The binder covered a surface of a VOC domain-containing protein made up of methionine-rich strands, the loops beside them and a short helix leading into the C-terminal tail. The binder itself was a 75-residue minibinder with three helices.

Target sequence: MTRMLFVNTYVNDVVAAKEFFGALGFTFNDQFSDETTICMIVNELTCVMLMTPDRFQGFIADDMCDTAKAREALLCISADTRADVDRIVETALGQGGTKWMEPQDHGFMYGRAFRDPDNHVWEVMWMDPAVAAGEAPAEVATAG

Starting binder sequence: SRVERLKRRLRRLLRELFRRVYEKYPDSIKGSSMLRDAHSIIAFNAERRVERGELSSEEDVDAVIERLERAMGLN

Predicted complex (target, then binder):
């Protein structure tokens, strides 16, 4: 059996959140979404459930994290290309997201990050597929 | 066991490579969670290769480490 992951957190406005993440290229499972919760699909096994603060508070006994003052988590997603890292992050910054850190370019890995409008932090990382697989390119291409 | 020894060698050598990556870029990425995630991904997958017998000797491990070193711009 392959294990699934659901990340549950809150957003202040689910309609605005759907627009924000939709623009980044995420899709949603409308069957499991309503006026207080949207089910954002990361892949076949991973979803982020974004719910209103009142609904989220109803599931926990503790205070909700004040994301303006505290860090609950860093959510890292992969991207297929270096260009996709830039596209996703630039779109976020143009749609009400804010900068979290400077771009990180190590050649074999390229990563950027942003705060969404509710101050959750998203990291977007590309890594050379061979390096990620623990193979690394057999040799660096030579110009002669 | 040999598999466990190879995995320990791989972990040690890979940790040394990432230490050098951090030293190469000390200001902006020291402590970066994405760089630590990259380290974990590479280690996980390379250890699976040892477990599957794709890397079956110290020479196999050292060759992968050398190629990773080149890919990381450390030589």
């Amino acid at each position: 059996m392959t294990r699934m992951l659901f990340v549950n957190t809150y957003v202040n406005d689910v309609v605005a959140a759907k627009e924000f993440f939709g623009a980044l290229g995420f899709t949603f499972n409308d069957q499991f979404s309503d006026e207080t919760t949207i089910c954002m699909i990361v892949n076949e096994l991973t979803c982020v459930m974004l719910m209103t603060p009142d609904r989220f508070q109803g599931f926990i006994a503790d205070d909700m994290c004040d994301t303006a003052k505290a860090r609950e988590a860093l959510l890292c997603i992969s991207a297929d290309t270096r260009a996709d890292v830039d596209r996703i992050v630039e779109t976020a910054l143009g749609q009400g997201g804010t900068k979290w850190m400077e771009p990180q370019d190590h050649g074999f890995m390229y990563g950027r990050a942003f705060r969404d409008p509710d101050n959750h932090v998203w990291e977007v990382m590309w890594m050379d597929p061979a390096v990620a697989a623990g193979e690394a390119p057999a040799e660096v291409a030579t110009a002669g | 066991s040999r598999v466990e020894r190879l995995k320990r060698r791989l972990r040690r050598l890979l940790r040394e490579l990432f230490r050098r990556v951090y030293e190469k870029y000390p200001d902006s990425i020291k402590g970066s969670s994405m760089l630590r995630d990259a380290h974990s991904i590479i280690a996980f997958n390379a250890e699976r290769r040892v477990e599957r017998g794709e890397l079956s000797s110290e020479e196999d491990v050292d060759a992968v480490i050398e190629r990773l070193e080149r890919a990381m711009g450390l030589n």

All structures and outcomes were computed rather than measured, with the effect of each edit inferred from the predicted interface. In what follows, residues numbered up to 75 are the binder's, and those from Cys76 onward are the target's.

In the starting model, helix 2 ran from the target's strands, at Glu123, Met125 and Met127, to its short helix around Ala132. Helices 1 and 3 both met the loop residue Phe108, and helix 3 also reached the tail. Each candidate was made from the best design so far, called the parent, and compared with it.

Candidate 1 was Val21Met/Leu35Lys. Val21, in helix 1, had grazed the target's His106, while Leu35, in helix 2, had rested against His106 and Met109. Predicted affinity fell sharply. Met21 reached Phe108, but the binder's Phe18 lost that ring, and Lys35 kept only His106. Placing a charge beside the nonpolar Met109 may have been costly, although the two edits were not separated.

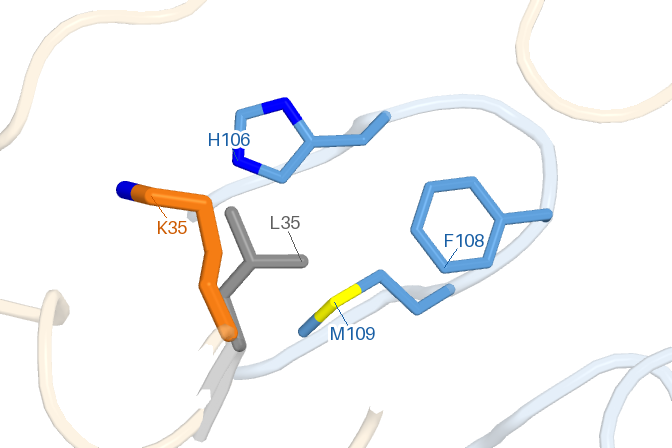
Leu35Lys near target His106, Phe108 and Met109, with the old side chain gray, the new one orange and the target's residues blue. Dashes in these pictures mark polar contacts in a single prediction; only those that persist from model to model count as bonds in the text.

Candidate 2 carried Val21Leu/Met72Ala. Val21 had only brushed His106, and Met72, in helix 3, had lain against Phe108. Predicted binding was improved, and this became the parent. Leu21 and Ala72 both contacted Phe108. Gly31 gained a backbone hydrogen bond to Trp100 and Ser32 bonded to Gln104 and Glu123, while Ala38 left Met127 and Leu68 left Ala136. A longer side chain at 21 paired with a shorter one at 72 may have fitted the aromatic ring better.

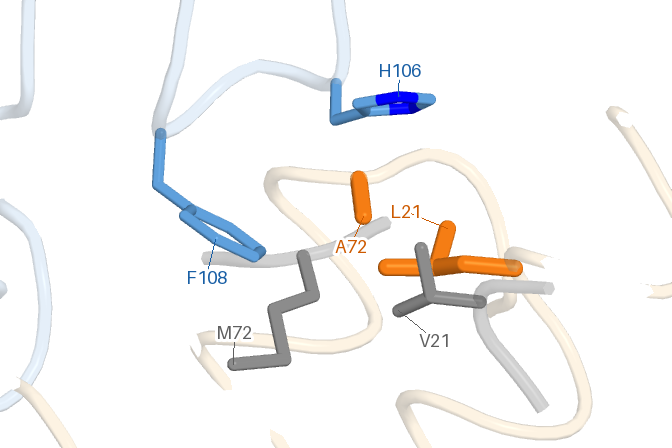
Met72Ala and Val21Leu with target His106 and Phe108.

Candidate 3 combined Leu21Val/Asp37Asn/Val64Ala. Leu21 had contacted Phe108, Asp37 in helix 2 had sat near the similarly charged Glu123, and Val64 in helix 3 had skimmed Glu135 and Ala136. It was expected to be a much weaker binder. Val21 met His106 in place of Phe108, Asn37 lightly touched Cys76, Glu123 and Met125, and Ala64 had no lasting contact. The bonds from Gly31 to Trp100 and Ser32 to Glu123 also went. Shortening two nonpolar side chains probably outweighed any relief of charge repulsion.

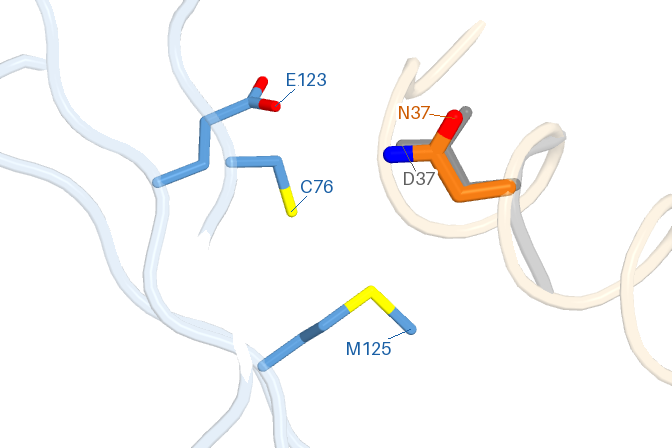
Asp37Asn with target Cys76, Glu123 and Met125.

Candidate 4 was Asp37Asn/Phe44Val/Glu59Ala. Asp37 had faced Glu123, whereas neither Phe44 in helix 2 nor Glu59 in helix 3 had consistently touched the target. Predicted affinity rose, and all three edits were carried forward. Asn37 again brushed Cys76, Glu123 and Met125, and Val44 and Ala59 stayed off the interface, while Gly31 and Ser32 lost some contacts. Removing a negative charge beside the target's glutamate was a plausible reason for the gain, though the other edits could have acted through the binder's fold.

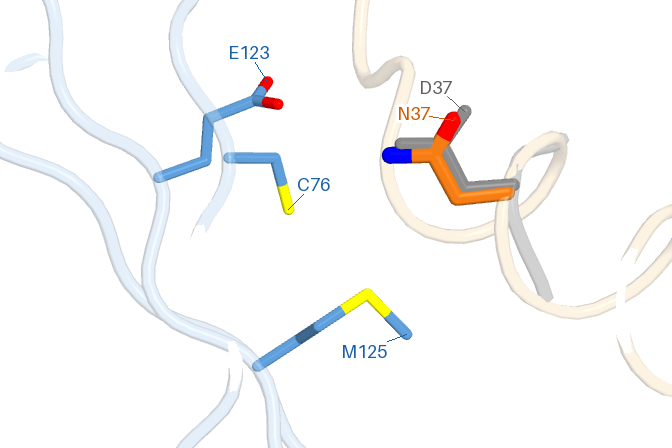
Asp37Asn beside target Cys76, Glu123 and Met125.

Candidate 5 introduced Ser28Thr/Ile29Met/Ala72Phe. In the loop after helix 1, Ser28 had just reached Gln104 and Ile29 had had no regular partner, while Ala72 had sat against Phe108. Predicted binding was greatly reduced. The Thr28 backbone bonded to Gln104, Met29 grazed it, and Phe72 still met Phe108. Despite gains at Ser32 and Ser33, Ile42 lost Phe108 and Arg67 lost its hydrogen bond to Pro137. A bulky ring at 72 may have crowded the space around Phe108.

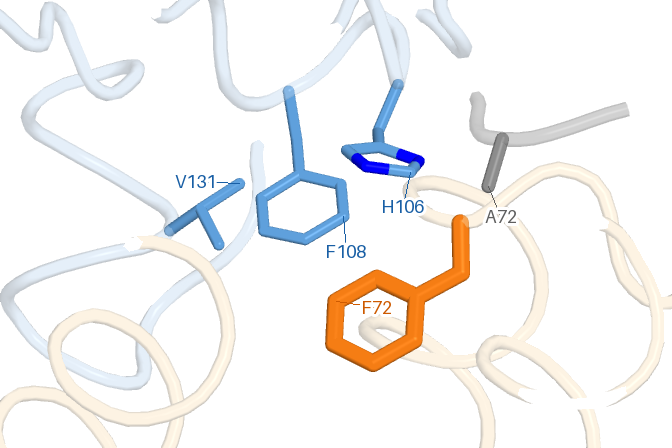
Ala72Phe with target His106, Phe108 and Val131.

Candidate 6 altered helix 2 with Met34Phe/Leu35Phe/Ile41Val. Met34 had nestled among Met101, Gly111, Arg112, Glu123 and Met125. Leu35 had touched His106 and Met109, and Ile41 had touched Met127 and Ala132. Together the edits were expected to reduce affinity. Phe35 and Val41 kept the same partners, while Phe34 lost Arg112, added Gln104 and bonded to Glu123 through its backbone. The contacts did not clearly explain the loss, but rigid rings may have fitted less well than aliphatic chains.

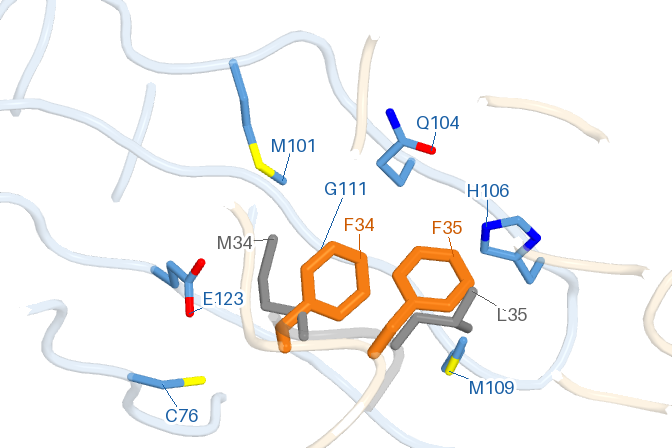
Met34Phe and Leu35Phe with target Met101, Gln104, His106, Met109, Gly111 and Glu123.

Candidate 7 was Ser28Thr/Ala71Asn. Ser28 had grazed Gln104, and Ala71 in helix 3 had leaned on Pro137. Predicted binding was essentially unchanged, so the parent was kept. Thr28 made no steady contact, while Asn71 touched Gly107, Phe108 and Pro137 and bonded to the Phe108 backbone. The new bond may only have repaid the cost of taking a polar amide out of water.

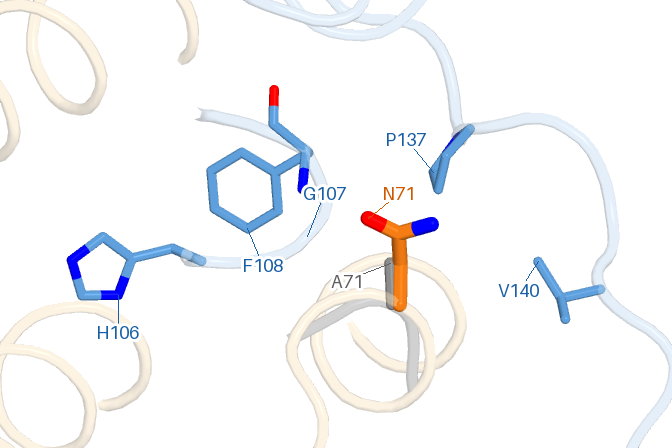
Ala71Asn with target Gly107, Phe108 and Pro137.

Candidate 8 carried Met34His/Arg67Tyr. Met34 had occupied the patch around Met101 and Met125, and Arg67 in helix 3 had lain along Ala136 and Pro137, bonding to the proline's backbone. Predicted affinity fell steeply. His34 remained in the patch and bonded to the Arg112 backbone. Tyr67 bonded to Asp128 and touched Val131 and Pro137, but Leu68 and Ala71 both lost Pro137. Either a polar ring among methionines or the altered hold on the tail could have been responsible.

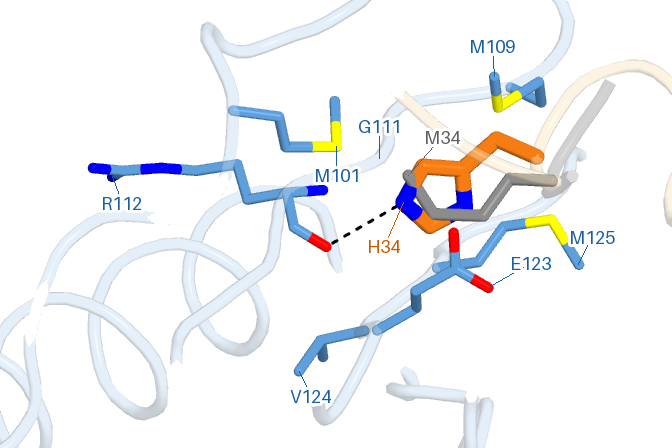
Met34His with target Met101, Met109, Arg112, Glu123 and Met125.

In candidate 9 the edits were Ser33Gln/Arg67Leu. Ser33, in helix 2, had formed a hydrogen bond with Glu123, and Arg67 one with the Pro137 backbone. The result was expected to be a weaker binder. Gln33 had no stable partner, and Leu67 retained only Ala136. Losing both hydrogen bonds likely cost more than was gained from a new one between Tyr25 and the Asp105 backbone.

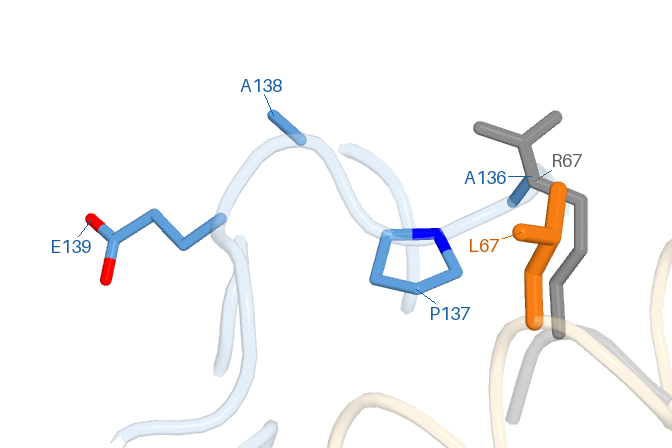
Arg67Leu with target Ala136, Pro137, Ala138 and Glu139.

Candidate 10 was Leu21Phe/Arg49Gln. Leu21 had contacted Phe108, while Arg49 in helix 2 had stretched along Gly134 and Glu135 and bonded to the Gly134 backbone. Predicted binding was strongly reduced. Phe21 kept Phe108, but Gln49 bonded to the Ala133 backbone instead. Ile41 came off Ala132, Asn45 came off Ala133, and Arg67 lost its bond to Pro137. The shorter glutamine may have loosened the hold on the tail, and extra bulk at 21 could also have contributed.

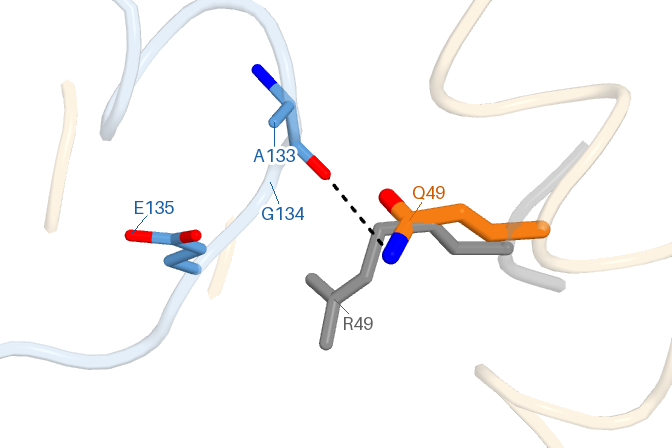
Arg49Gln with target Ala133, Gly134 and Glu135.

Candidate 11 was Tyr25His/Val64Leu. The loop residue Tyr25 had rested on His106, and Val64 on Ala136. The pair was expected to enhance affinity, and this candidate became the parent. His25 only skimmed Gln104 and His106, whereas Leu64 contacted both Glu135 and Ala136. The longer leucine plausibly supported the tail better, though its effect was not isolated from that of His25.

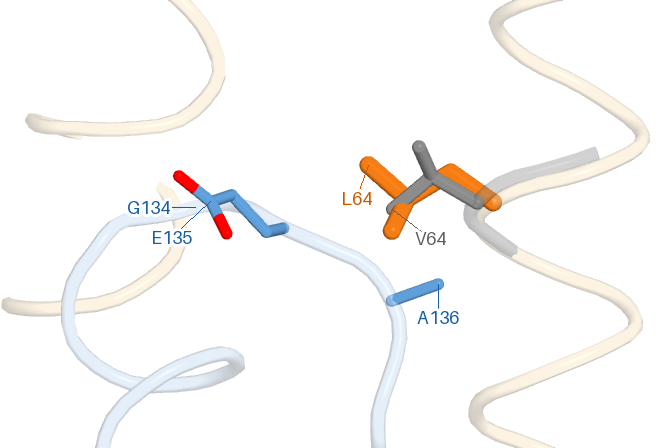
Val64Leu with target Gly134, Glu135 and Ala136.

Candidate 12 introduced Met34Asn/Arg49Phe. In this parent Met34 had touched Cys76, Met101, Gly111, Glu123 and Met125, and Arg49 had still bonded to Gly134. Predicted affinity fell by a wide margin. The binder shifted on the target, with Asn34 against Met109, Glu123 and Met125, and Phe49 along Gly134 to Ala136 without a hydrogen bond. Lys30 lost its contacts with Trp100 and Met101. A small amide probably filled the nonpolar patch poorly, and a phenyl ring could not donate arginine's bond.

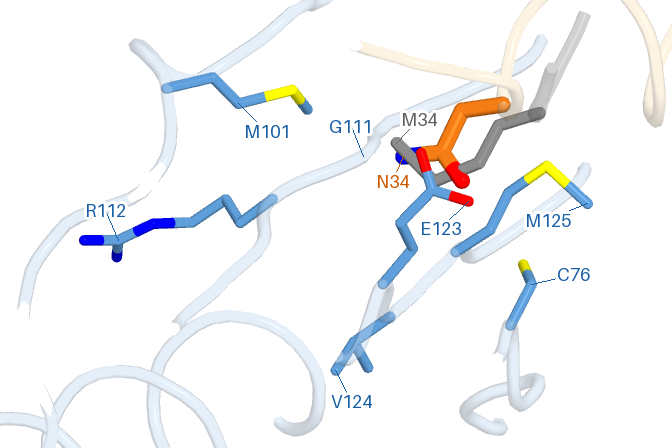
Met34Asn with target Cys76, Met101, Gly111, Glu123 and Met125.

Candidate 13 combined Ala38Val/Ala46Arg/Arg67Ala. In helix 2, Ala38 had touched Met127 and Ala46 had brushed Gly134. Arg67 had contacted Ala136, bonded to Pro137 and formed a salt bridge with Glu139. A far weaker binder was predicted. Val38 reached Phe108, Met109, Met125 and Met127, and Arg46 bonded to the Glu135 backbone, but Ala67 merely touched Pro137. Leu35 lost Met109, and Arg49 and Leu64 lost Glu135. The missing arginine at 67, or neighbours displaced by the larger side chains, could have explained the drop.

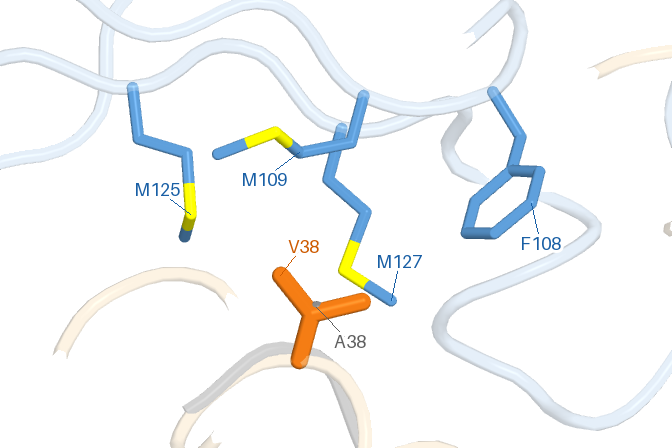
Ala38Val with target Phe108, Met109, Met125 and Met127.

Candidate 14 carried Arg49Tyr/Ala71Ser. Arg49 had engaged Gly134 and Glu135, and Ala71 had sat on Pro137. These edits were expected to reduce affinity substantially. Tyr49 bonded to the backbone of Gly134, Glu135 and Ala136, and Ser71 to that of Phe108, but the binder moved and Lys30 lost Trp100 and Met101. The new bonds seemed to come at the price of a poorer overall placement.

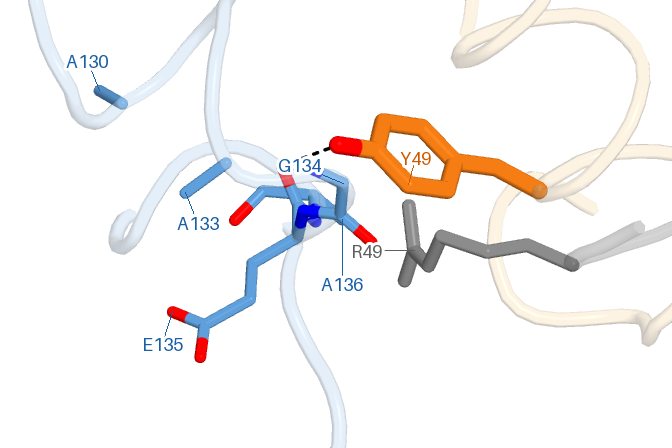
Arg49Tyr with target Ala133, Gly134, Glu135 and Ala136.

Candidate 15 was Met34Gln/Ala38Ile. Met34 had lain in its patch on the strands, and Ala38 against Met127. Predicted binding was reduced. Gln34 bonded to Gln104 and the backbone of Arg112 and Val124 but gave up Cys76, Met101 and Met125. Ile38 touched Met109, Met125 and Met127, and Leu35 again lost Met109. Polar bonds apparently did not replace methionine's nonpolar contacts, and the larger residue at 38 may have competed with Leu35.

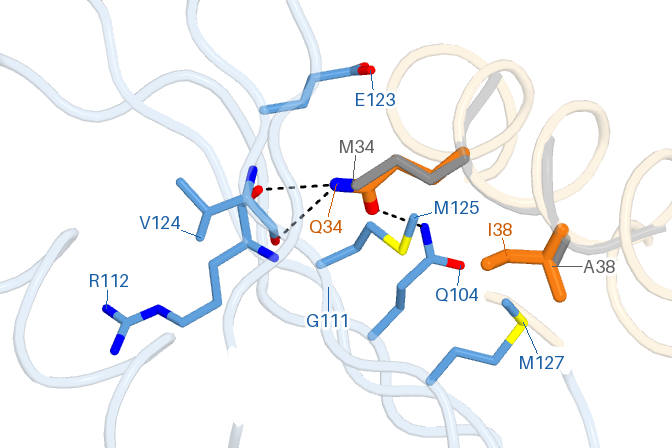
Met34Gln and Ala38Ile with target Gln104, Arg112, Val124, Met125 and Met127.

Candidate 16 changed helix 3 with Leu68Lys/Ala72Ser. Both old residues had contacted Phe108, and Leu68 had also met Val131. Predicted affinity fell markedly. Ser72 stayed on Phe108, while Lys68 left the ring and bonded to the Val131 backbone. Met34, Leu35 and Ala38 lost Cys76, Met109 and Met127, respectively. Adding charge and polarity to this hydrophobic cluster probably disturbed helix 2 as well.

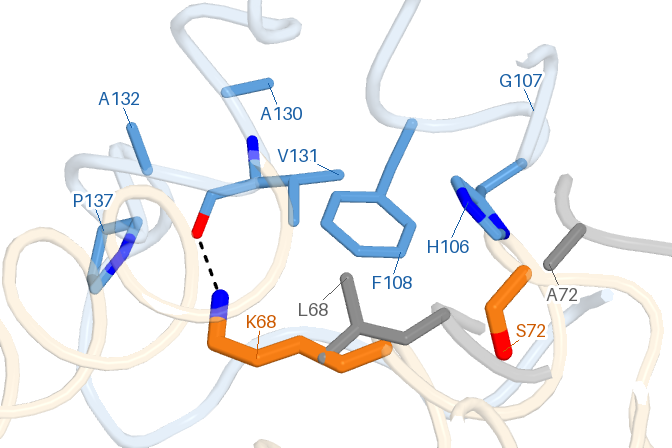
Leu68Lys and Ala72Ser with target Phe108, Val131 and Pro137.

Candidate 17 was Gly31Ser/Leu64Lys. The loop residue Gly31 had grazed Met101, and Leu64 had supported Glu135 and Ala136. It was expected to be a much weaker binder. The Ser31 backbone bonded to Gln104, and Lys64 traded leucine's packing for bonds to the backbone of Gly134 and Glu135. The tail may have needed a nonpolar surface to lie on, or the binder's loop may have needed glycine's flexibility.

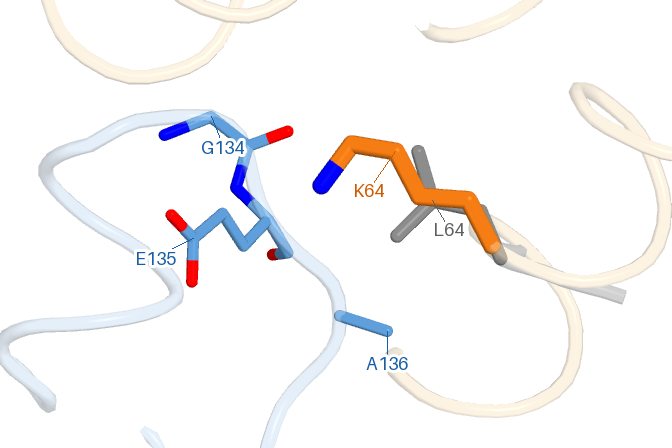
Leu64Lys with target Gly134, Glu135 and Ala136.

The best design overall was candidate 11, which carried Val21Leu/Tyr25His/Asp37Asn/Phe44Val/Glu59Ala/Val64Leu/Met72Ala. It was expected to be a much stronger binder than the starting design, and its interface was predicted with confidence.

Final binder sequence: SRVERLKRRLRRLLRELFRRLYEKHPDSIKGSSMLRNAHSIIAVNAERRVERGELSSEADVDALIERLERAAGLN

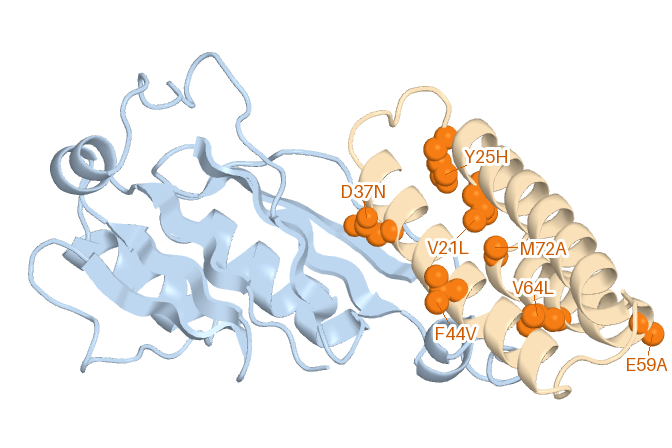
The whole final complex, with the target pale blue, the binder pale orange and the side chains that differ from the start as orange spheres.

Because every candidate combined edits, the preferences at single positions remained inferences. The predictions favored a nonpolar enclosure for the target's Phe108, formed by the binder's Phe18, Leu21, Ile42, Leu68 and a small Ala72. Over the target's methionines they favored a flexible, hydrophobic Met34, with Leu35 and a small Ala38 alongside. Near the target's Glu123 they favored a short hydrogen-bonding serine at 33 and a neutral residue at 37. Along the tail they favored leucine at 64 and arginines at 49 and 67, both reaching the target's backbone, with Arg67 also pairing with Glu139.

The predictions disfavored designs with lysine in place of leucine at 35, 64 or 68, polar or aromatic residues at 34, extra bulk at 38 or 72, or either arginine replaced. Added hydrogen bonds repeatedly failed to improve predicted binding when they came at the expense of nonpolar contacts or moved the binder on its site.